Nanobody mutations at the ClpP interface

The target is the Clp protease ClpP from Roseibium sp. RKSG952.

Target sequence: MTLYMKIGGRPALEQALVELRFKLRADAGFSFLTQPEHYLSNGDLCEFLVFLCGGAPLYEGLPVNVVFGPLCPTHDAFDAFSGHLARSVCKGDIQVENDIVDLLNKVRPSILPGNTDAALANSGDVAEQVMH

Starting nanobody, numbered sequentially along the chain: QVQLVESGGGLVQAGGSLRLSCTASGRTYDIFQMAWFRQAPGKERDRVSAIYWLLDRTWYHDSVKGRFTISRDNAKNTVYLQMNSLKPEDTAVYYCAAGAVGVTRGPESYLYWGQGTQVTVSS

The two are predicted to dock like this:
């Protein structure tokens, strides 16, 4: 049984993204988001989560860093977002919660840029890069 | 920028096997998905198999399921395509592709391409 089937499939992920609106609004670490519903209603966010949980063989939406960038501009935001999302889908099942966090951690490098110190060491186009 | 170099093509009898390799170099952190495409004369370039760089997720075109296996060695920045039970209809130029981003299913979704390697399966 895939993680996707265990959590209740696409309807469960859609519902979790609705619930996530309230969790992000209640979290002071996300006060930078003036319109969290705008980014959470991105259909490619849902499609990526469907793929990640095993509900689709491929992900063919917008770039993962583009989809997650506004929601998770830092590693701290990514960790908090991942925790909120996992708790919204797991319905109290700690193994499901941990599995979701683990999957998100695997794709973190595609969502967030590499080490900022390494970027600063490469003086080329660093001036045009948003430092986070 | 990423450079992709394929190897392992050649001539083989029907029922035989070949193993293709594709080694990536340069800014490899731009890679999220790697894929093998093939193009027979007069045909469009079709995706044969795909693998995600950071996930243990693979995809196969129905025409190759059970015969072809894609794998990766991240330490070597290399993707492999093991092709077993080869048929004359598998004859094509095989291309390695890598995309930081996939917007569509077609070849236009992939930013980086190798030069291709010829696979010829004789009857």
């Amino acid at each position: 049984m895939t993680l996707y089937m265990k959590i209740g499939g696409r309807p469960a992920l859609e519902q979790a993204l609705v619930e996530l609106r309230f969790k992000l609004r209640a979290d002071a670490g996300f006060s930078f988001l003036t319109q969290p519903e705008h980014y959470l209603s991105n259909g490619d966010l849902c499609e990526f989560l469907v793929f990640l949980c095993g509900g689709a063989p491929l992900y063919e939406g917008l770039p993962v860093n583009v989809v997650f960038g506004p929601l998770c501009p830092t590693h701290d935001a990514f960790d908090a977002f991942s925790g909120h999302l996992a708790r919204s889908v797991c319905k109290g099942d700690i193994q499901v919660e941990n599995d979701i966090v683990d999957l998100l951690n695997k794709v973190r490098p595609s969502i967030l840029p590499g080490n900022t110190d390494a970027a600063l060491a490469n003086s080329g186009d660093v001036a045009e890069q948003v430092m986070h | 920028q990423v450079q992709l170099v394929e190897s392992g093509g050649g001539l083989v009898q029907a029922g035989g096997s070949l193993r293709l390799s594709c080694t990536a170099s340069g800014r490899t952190y731009d890679i999220f998905q790697m894929a093998w495409f093939r193009q027979a004369p007069g045909k469009e370039r079709d995706r044969v198999s795909a693998i995600y760089w950071l996930l243990d997720r693979t995809w196969y075109h129905d025409s190759v399921k059970g015969r072809f296996t894609i794998s990766r060695d991240n330490a070597k920045n290399t993707v492999y395509l093991q092709m077993n039970s080869l048929k004359p209809e598998d004859t094509a130029v095989y291309y390695c592709a890598a995309g930081a981003v996939g917007v569509t299913r077609g070849p236009e979704s992939y930013l980086y391409w190798g030069q291709g390697t010829q696979v010829t399966v004789s009857s």

All structures and binding outcomes here come from computation, not measurement.

For the R57->W + V101->D variant, predicted binding deteriorates sharply. In the starting binder, R57 in CDR2 hydrogen-bonds to the backbone of target F51, and V101 in CDR3 rests against target P63. The variant has no reliable pose. Losing the arginine's bond or putting a charge beside the proline could each be responsible.

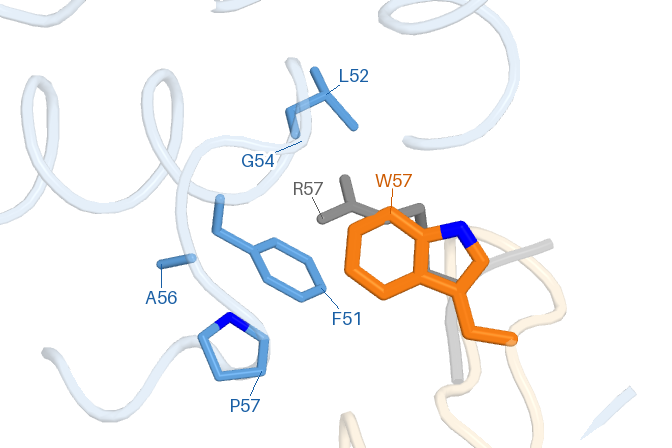
R57->W near target F51, L52 and P57, with the old side chain gray, the new one orange and target residues blue. Each close-up shows one of several predicted models, with close polar atoms joined by dashes; a bond that most other predictions lack is treated as absent in the text.

W59->Q raises a flag for a large predicted affinity loss. Binder W59 in CDR2 lies against target P57 and L58, and with glutamine the complex cannot be modelled confidently. A smaller, polar side chain probably cannot replace a broad ring on that nonpolar surface.

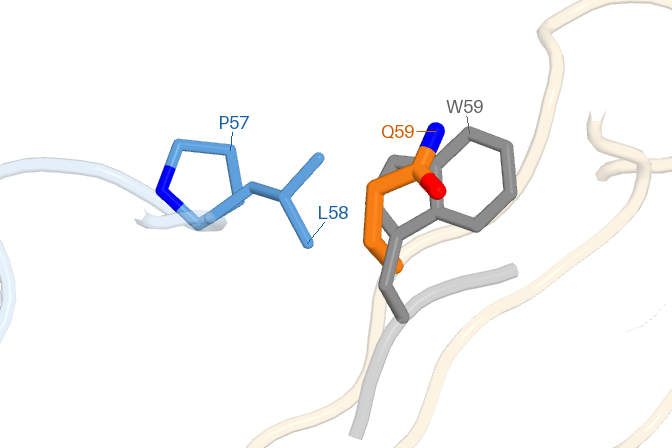
W59->Q beside target P57 and L58.

With R57->K, the modelled binder appears to bind far less tightly, and its pose is uncertain. Lysine keeps the positive charge, so the bond to the target's F51 backbone seems to depend on arginine's reach and flat, multi-donor tip.

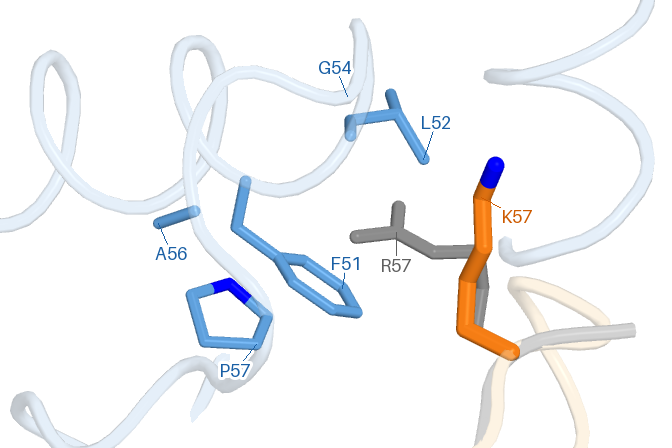
R57->K laid onto the earlier pose, near target F51, L52 and P57.

In the computed complex, Y52->F + R105->E binds much less favorably than the current lead, still the starting design. Binder Y52 in CDR2 contacts target F51 and L58 and hydrogen-bonds to the backbone of target Y59, while R105 in CDR3 leans on target E60. No dependable pose emerges. Phenylalanine lacks the hydroxyl and glutamate may repel E60, but the two effects cannot be separated.

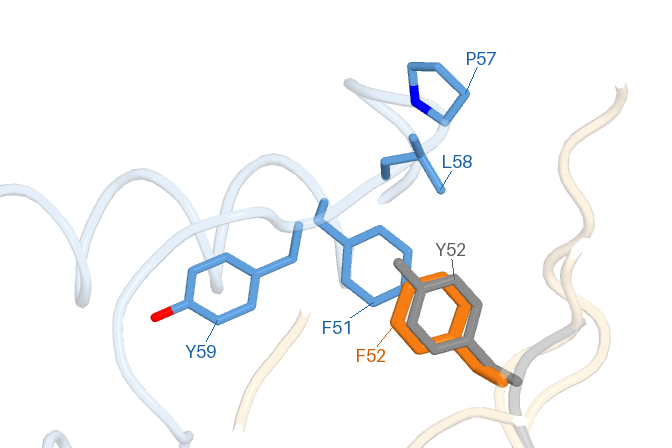
Y52->F among target F51, P57, L58 and Y59.

Computationally, the binder carrying G102->E + T104->S compares unfavorably with the current lead. Both original CDR3 residues only graze target E60, with G102 also brushing target G61. The variant cannot be placed with confidence. An added acid near E60 may be unwelcome, though such faint contacts explain little.

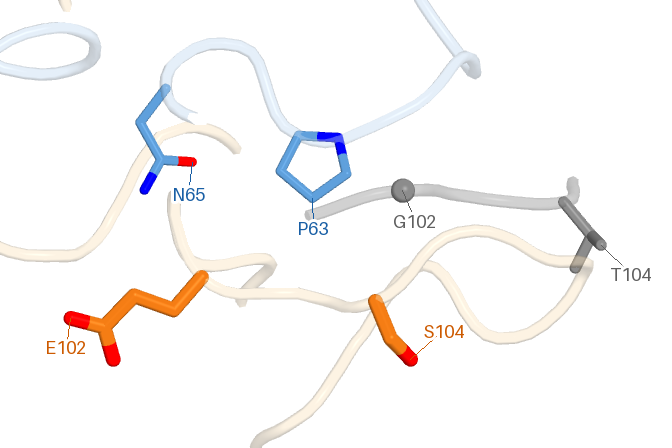
G102->E + T104->S laid onto the earlier pose, near target P63 and N65.

Introducing R105->I is expected to lower binding greatly, and it leaves the pose unresolved. Isoleucine is short, branched and uncharged, so it presumably makes a poor neighbor for target E60 compared with the long, positive arginine.

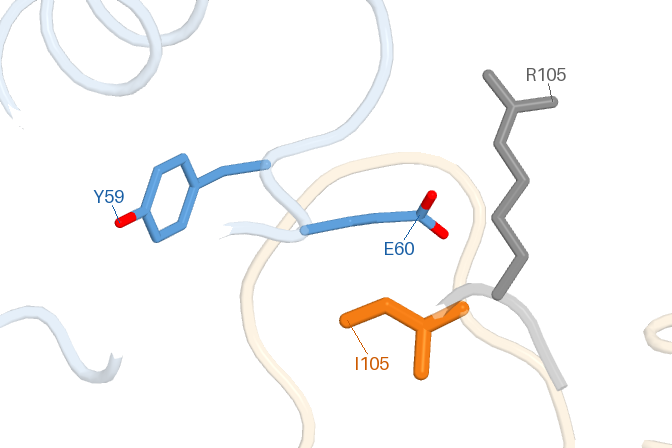
R105->I laid onto the earlier pose, beside target Y59 and E60.

For L55->Y + V101->W, predicted binding falls steeply. Binder L55 in CDR2 nestles among target F51, L52, K106 and V107, and V101 meets target P63. Both replacements are much bulkier, so crowding at either site could explain why no credible pose is found.

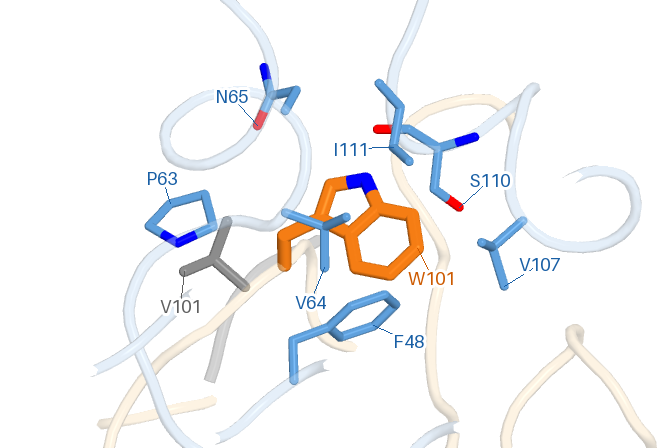
V101->W laid onto the earlier pose, near target F48, P63, V64, N65 and S110.

V101->S + V103->G is flagged for a predicted affinity gain. Binder S101 keeps the contact with target P63 and adds a backbone-to-backbone hydrogen bond with target V64. Binder position 103, which only skimmed target E60 and G61, now makes the same kind of bond with G61. Smaller side chains may let the CDR3 main chain approach more closely. The pair shares the credit, and this design becomes the current lead.

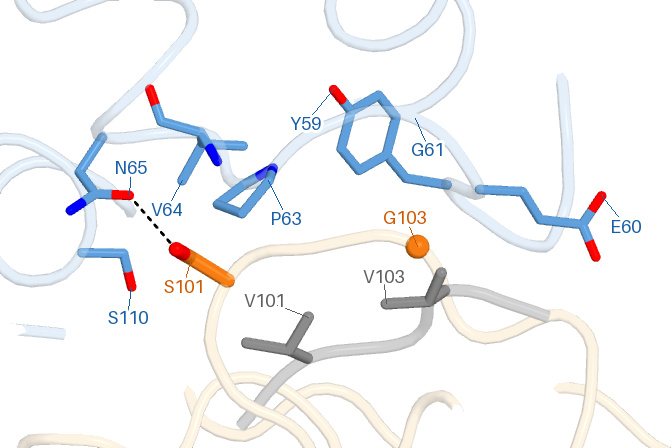
V101->S + V103->G along target E60, G61, P63, V64 and N65.

With F32->I + Y52->N, modelled binding looks far weaker. In the current lead, F32 in CDR1 sits against target F48 and S110, and Y52 has its contacts with target F51, L58 and Y59. The variant gives no trustworthy pose. It loses two aromatic rings at once, and either could matter.

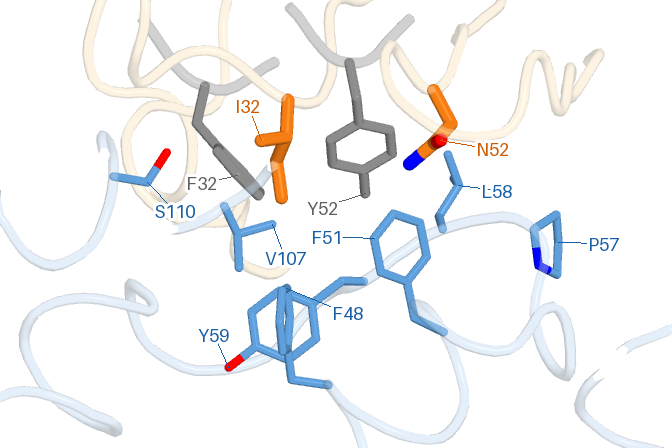
F32->I + Y52->N near target F48, F51, L58, Y59 and S110.

In the modelled complex, Y52->W binds less favorably than the current lead. Tryptophan still covers target F51 and L58, but the hydrogen bond to the target's Y59 backbone disappears. That suggests the site wants tyrosine's hydroxyl as well as a ring.

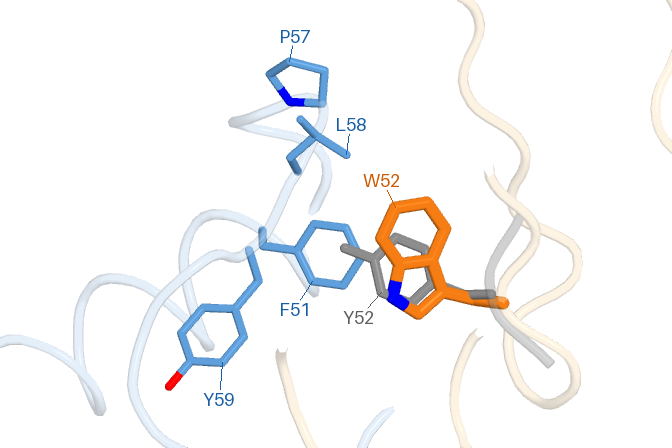
Y52->W among target F51, P57, L58 and Y59.

The binder carrying Q33->Y + T58->D is computed to bind about as well as the current lead. Binder Q33 in CDR1 and T58 in CDR2 make only glancing contact with target L58 and P57, respectively, and neither replacement touches the target consistently. There seems to be little to lose here, and the pair is not carried forward.

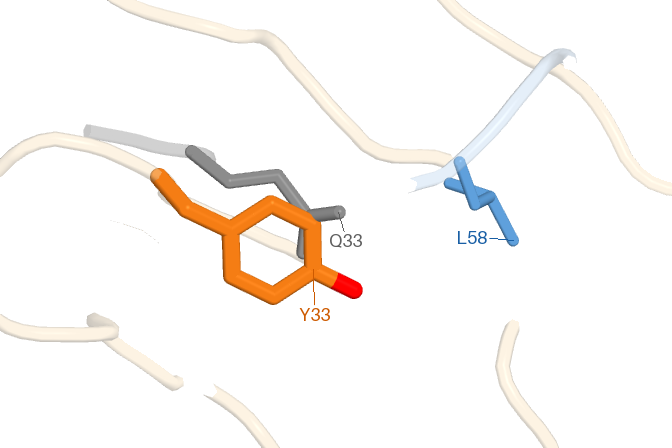
Q33->Y beside target L58.

Introducing L55->F is predicted to reduce binding. Phenylalanine keeps leucine's target neighbors and also reaches target L103, but the pose moves. Binder F32 trades target S110 for V107, binder L54 loses target P109, and binder W59 loses target P57. The larger ring seems to fit only at the expense of contacts around it.

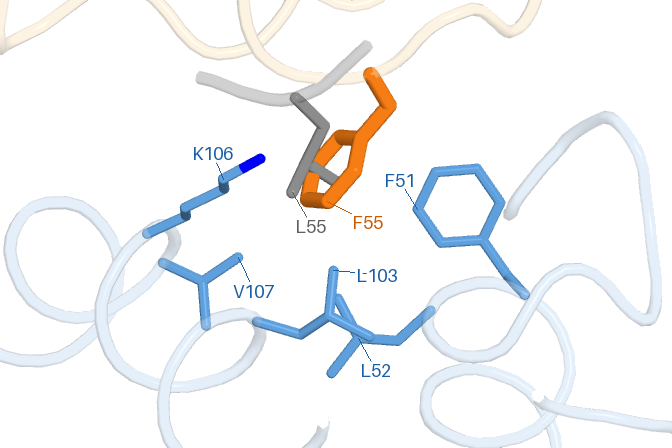
L55->F among target F51, L52, L103, K106 and V107.

For Y29->S + Y52->N, computed binding declines. Binder position 29 in CDR1 has no lasting target contact either way. N52 still touches target F51 but gives up target L58 and the bond to Y59. In a shifted pose, binder Q33 takes over both, and binder A50 also meets L58. Meanwhile binder L54 and L55 lose target P109 and V107, respectively, so the compensation looks incomplete.

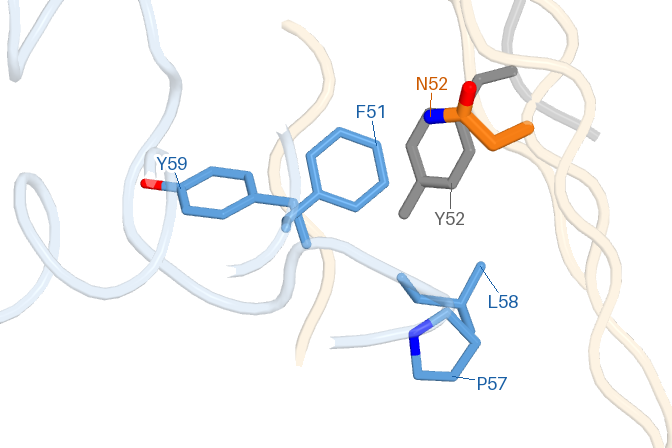
Y52->N near target F51, P57, L58 and Y59.

G99->M earns a flag for a predicted rise in affinity. Neither glycine nor methionine at this CDR3 position holds a steady target contact, although binder F32 gains one with target V64. Methionine might brace the binding loops, but the contacts do not establish why it helps. The mutation joins the current lead.

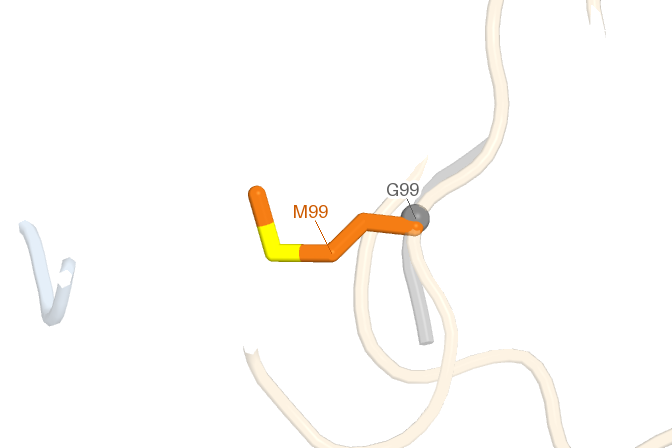
G99->M, with no target residue close enough to be drawn.

With F32->G, the binder is predicted to hold the target far less tightly. The ring that lay against target V64 and S110 is gone, and glycine makes no steady contact. Binder L54 picks up target K106, which apparently cannot make up for the uncovered surface.

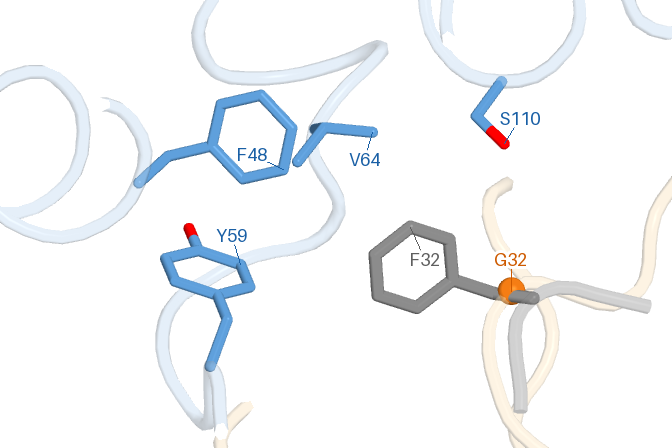
F32->G near target F48, Y59, V64 and S110.

In the computed complex, Y52->N alone binds far less favorably than the current lead. Again asparagine retains only target F51, and the pose shifts, with binder Q33 and A50 meeting target L58 and Q33 bonding to the target's Y59 backbone. Binder F32 loses target S110, and binder L54 loses target P109. A small polar group seems unable to stand in for tyrosine, even with help from its neighbors.

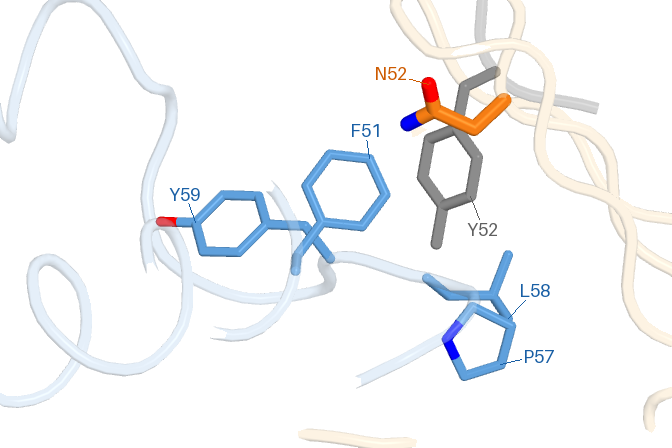
The single mutation Y52->N among target F51, P57, L58 and Y59.

Computationally, Y52->K + S101->F binds very poorly compared with the current lead and has no convincing pose. Lysine removes the ring and hydroxyl that engage target F51, L58 and Y59. Phenylalanine adds bulk where binder S101 now lightly brushes target P63, V64, N65 and S110. Either could be disruptive.

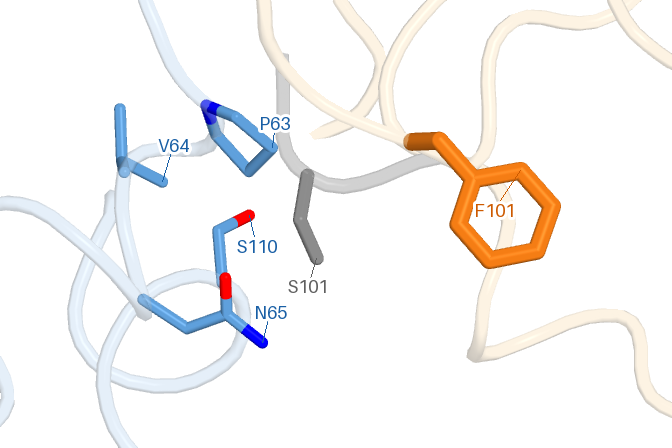
S101->F laid onto the earlier pose, near target P63, V64, N65 and S110.

Introducing G102->T is expected to raise binding. The glycine only grazed target G61 and P63, whereas threonine settles against target N65. The pose shifts, and binder S101 forms a backbone-to-backbone hydrogen bond with N65. Binder E108 makes another with target G61 and also contacts P63. A small branched residue may favor a CDR3 shape that pairs better with the target's main chain. This mutation is kept.

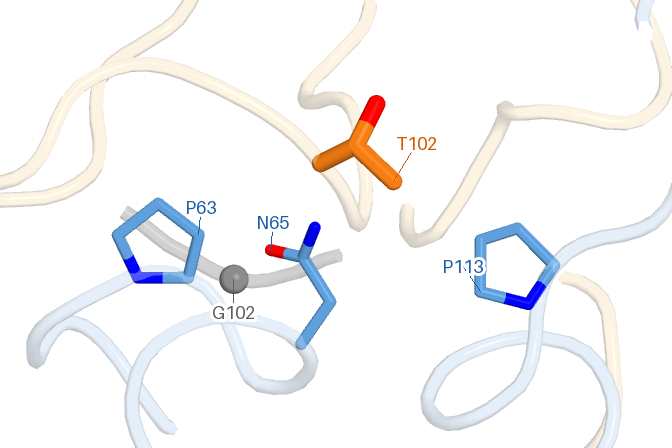
G102->T near target P63, N65 and P113, with the old binder laid onto the new pose.

The best design overall carries G99->M + V101->S + G102->T + V103->G, all in CDR3. It has a confidently modelled interface and is predicted to bind far better than the start.

Final sequence: QVQLVESGGGLVQAGGSLRLSCTASGRTYDIFQMAWFRQAPGKERDRVSAIYWLLDRTWYHDSVKGRFTISRDNAKNTVYLQMNSLKPEDTAVYYCAAMASTGTRGPESYLYWGQGTQVTVSS

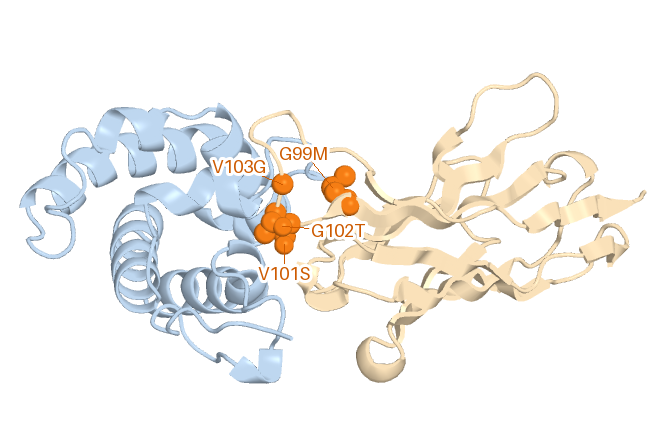
The final complex, with the target pale blue, the binder pale orange and side chains that differ from the start as orange spheres.

For this target, the predictions favor keeping the CDR1 and CDR2 anchors. Binder F32 supplies a ring against target F48, Y59 and V64. Binder Y52 offers both a ring for target F51 and L58 and a hydrogen bond to the Y59 backbone. Position 55 suits leucine among target F51, L52, K106 and V107, position 57 suits arginine for the target's F51 and L52 backbone, and position 59 suits tryptophan over target P57 and L58. Binder L54 on target P109 and the salt bridge from framework R47 to target E60 are also present, though neither position is varied.

In CDR3, the predictions favor small residues at 101 to 103, methionine at 99, and backbone hydrogen bonds from binder S101 and E108 to target N65 and G61. They argue against shrinking the aromatic anchors, enlarging binder positions 52 or 55, or swapping R57 for lysine. R105 also looks worth keeping, although it is not among the final contacts. Bulk at 101 and added acids in CDR3 look risky, but that evidence comes only from paired mutations.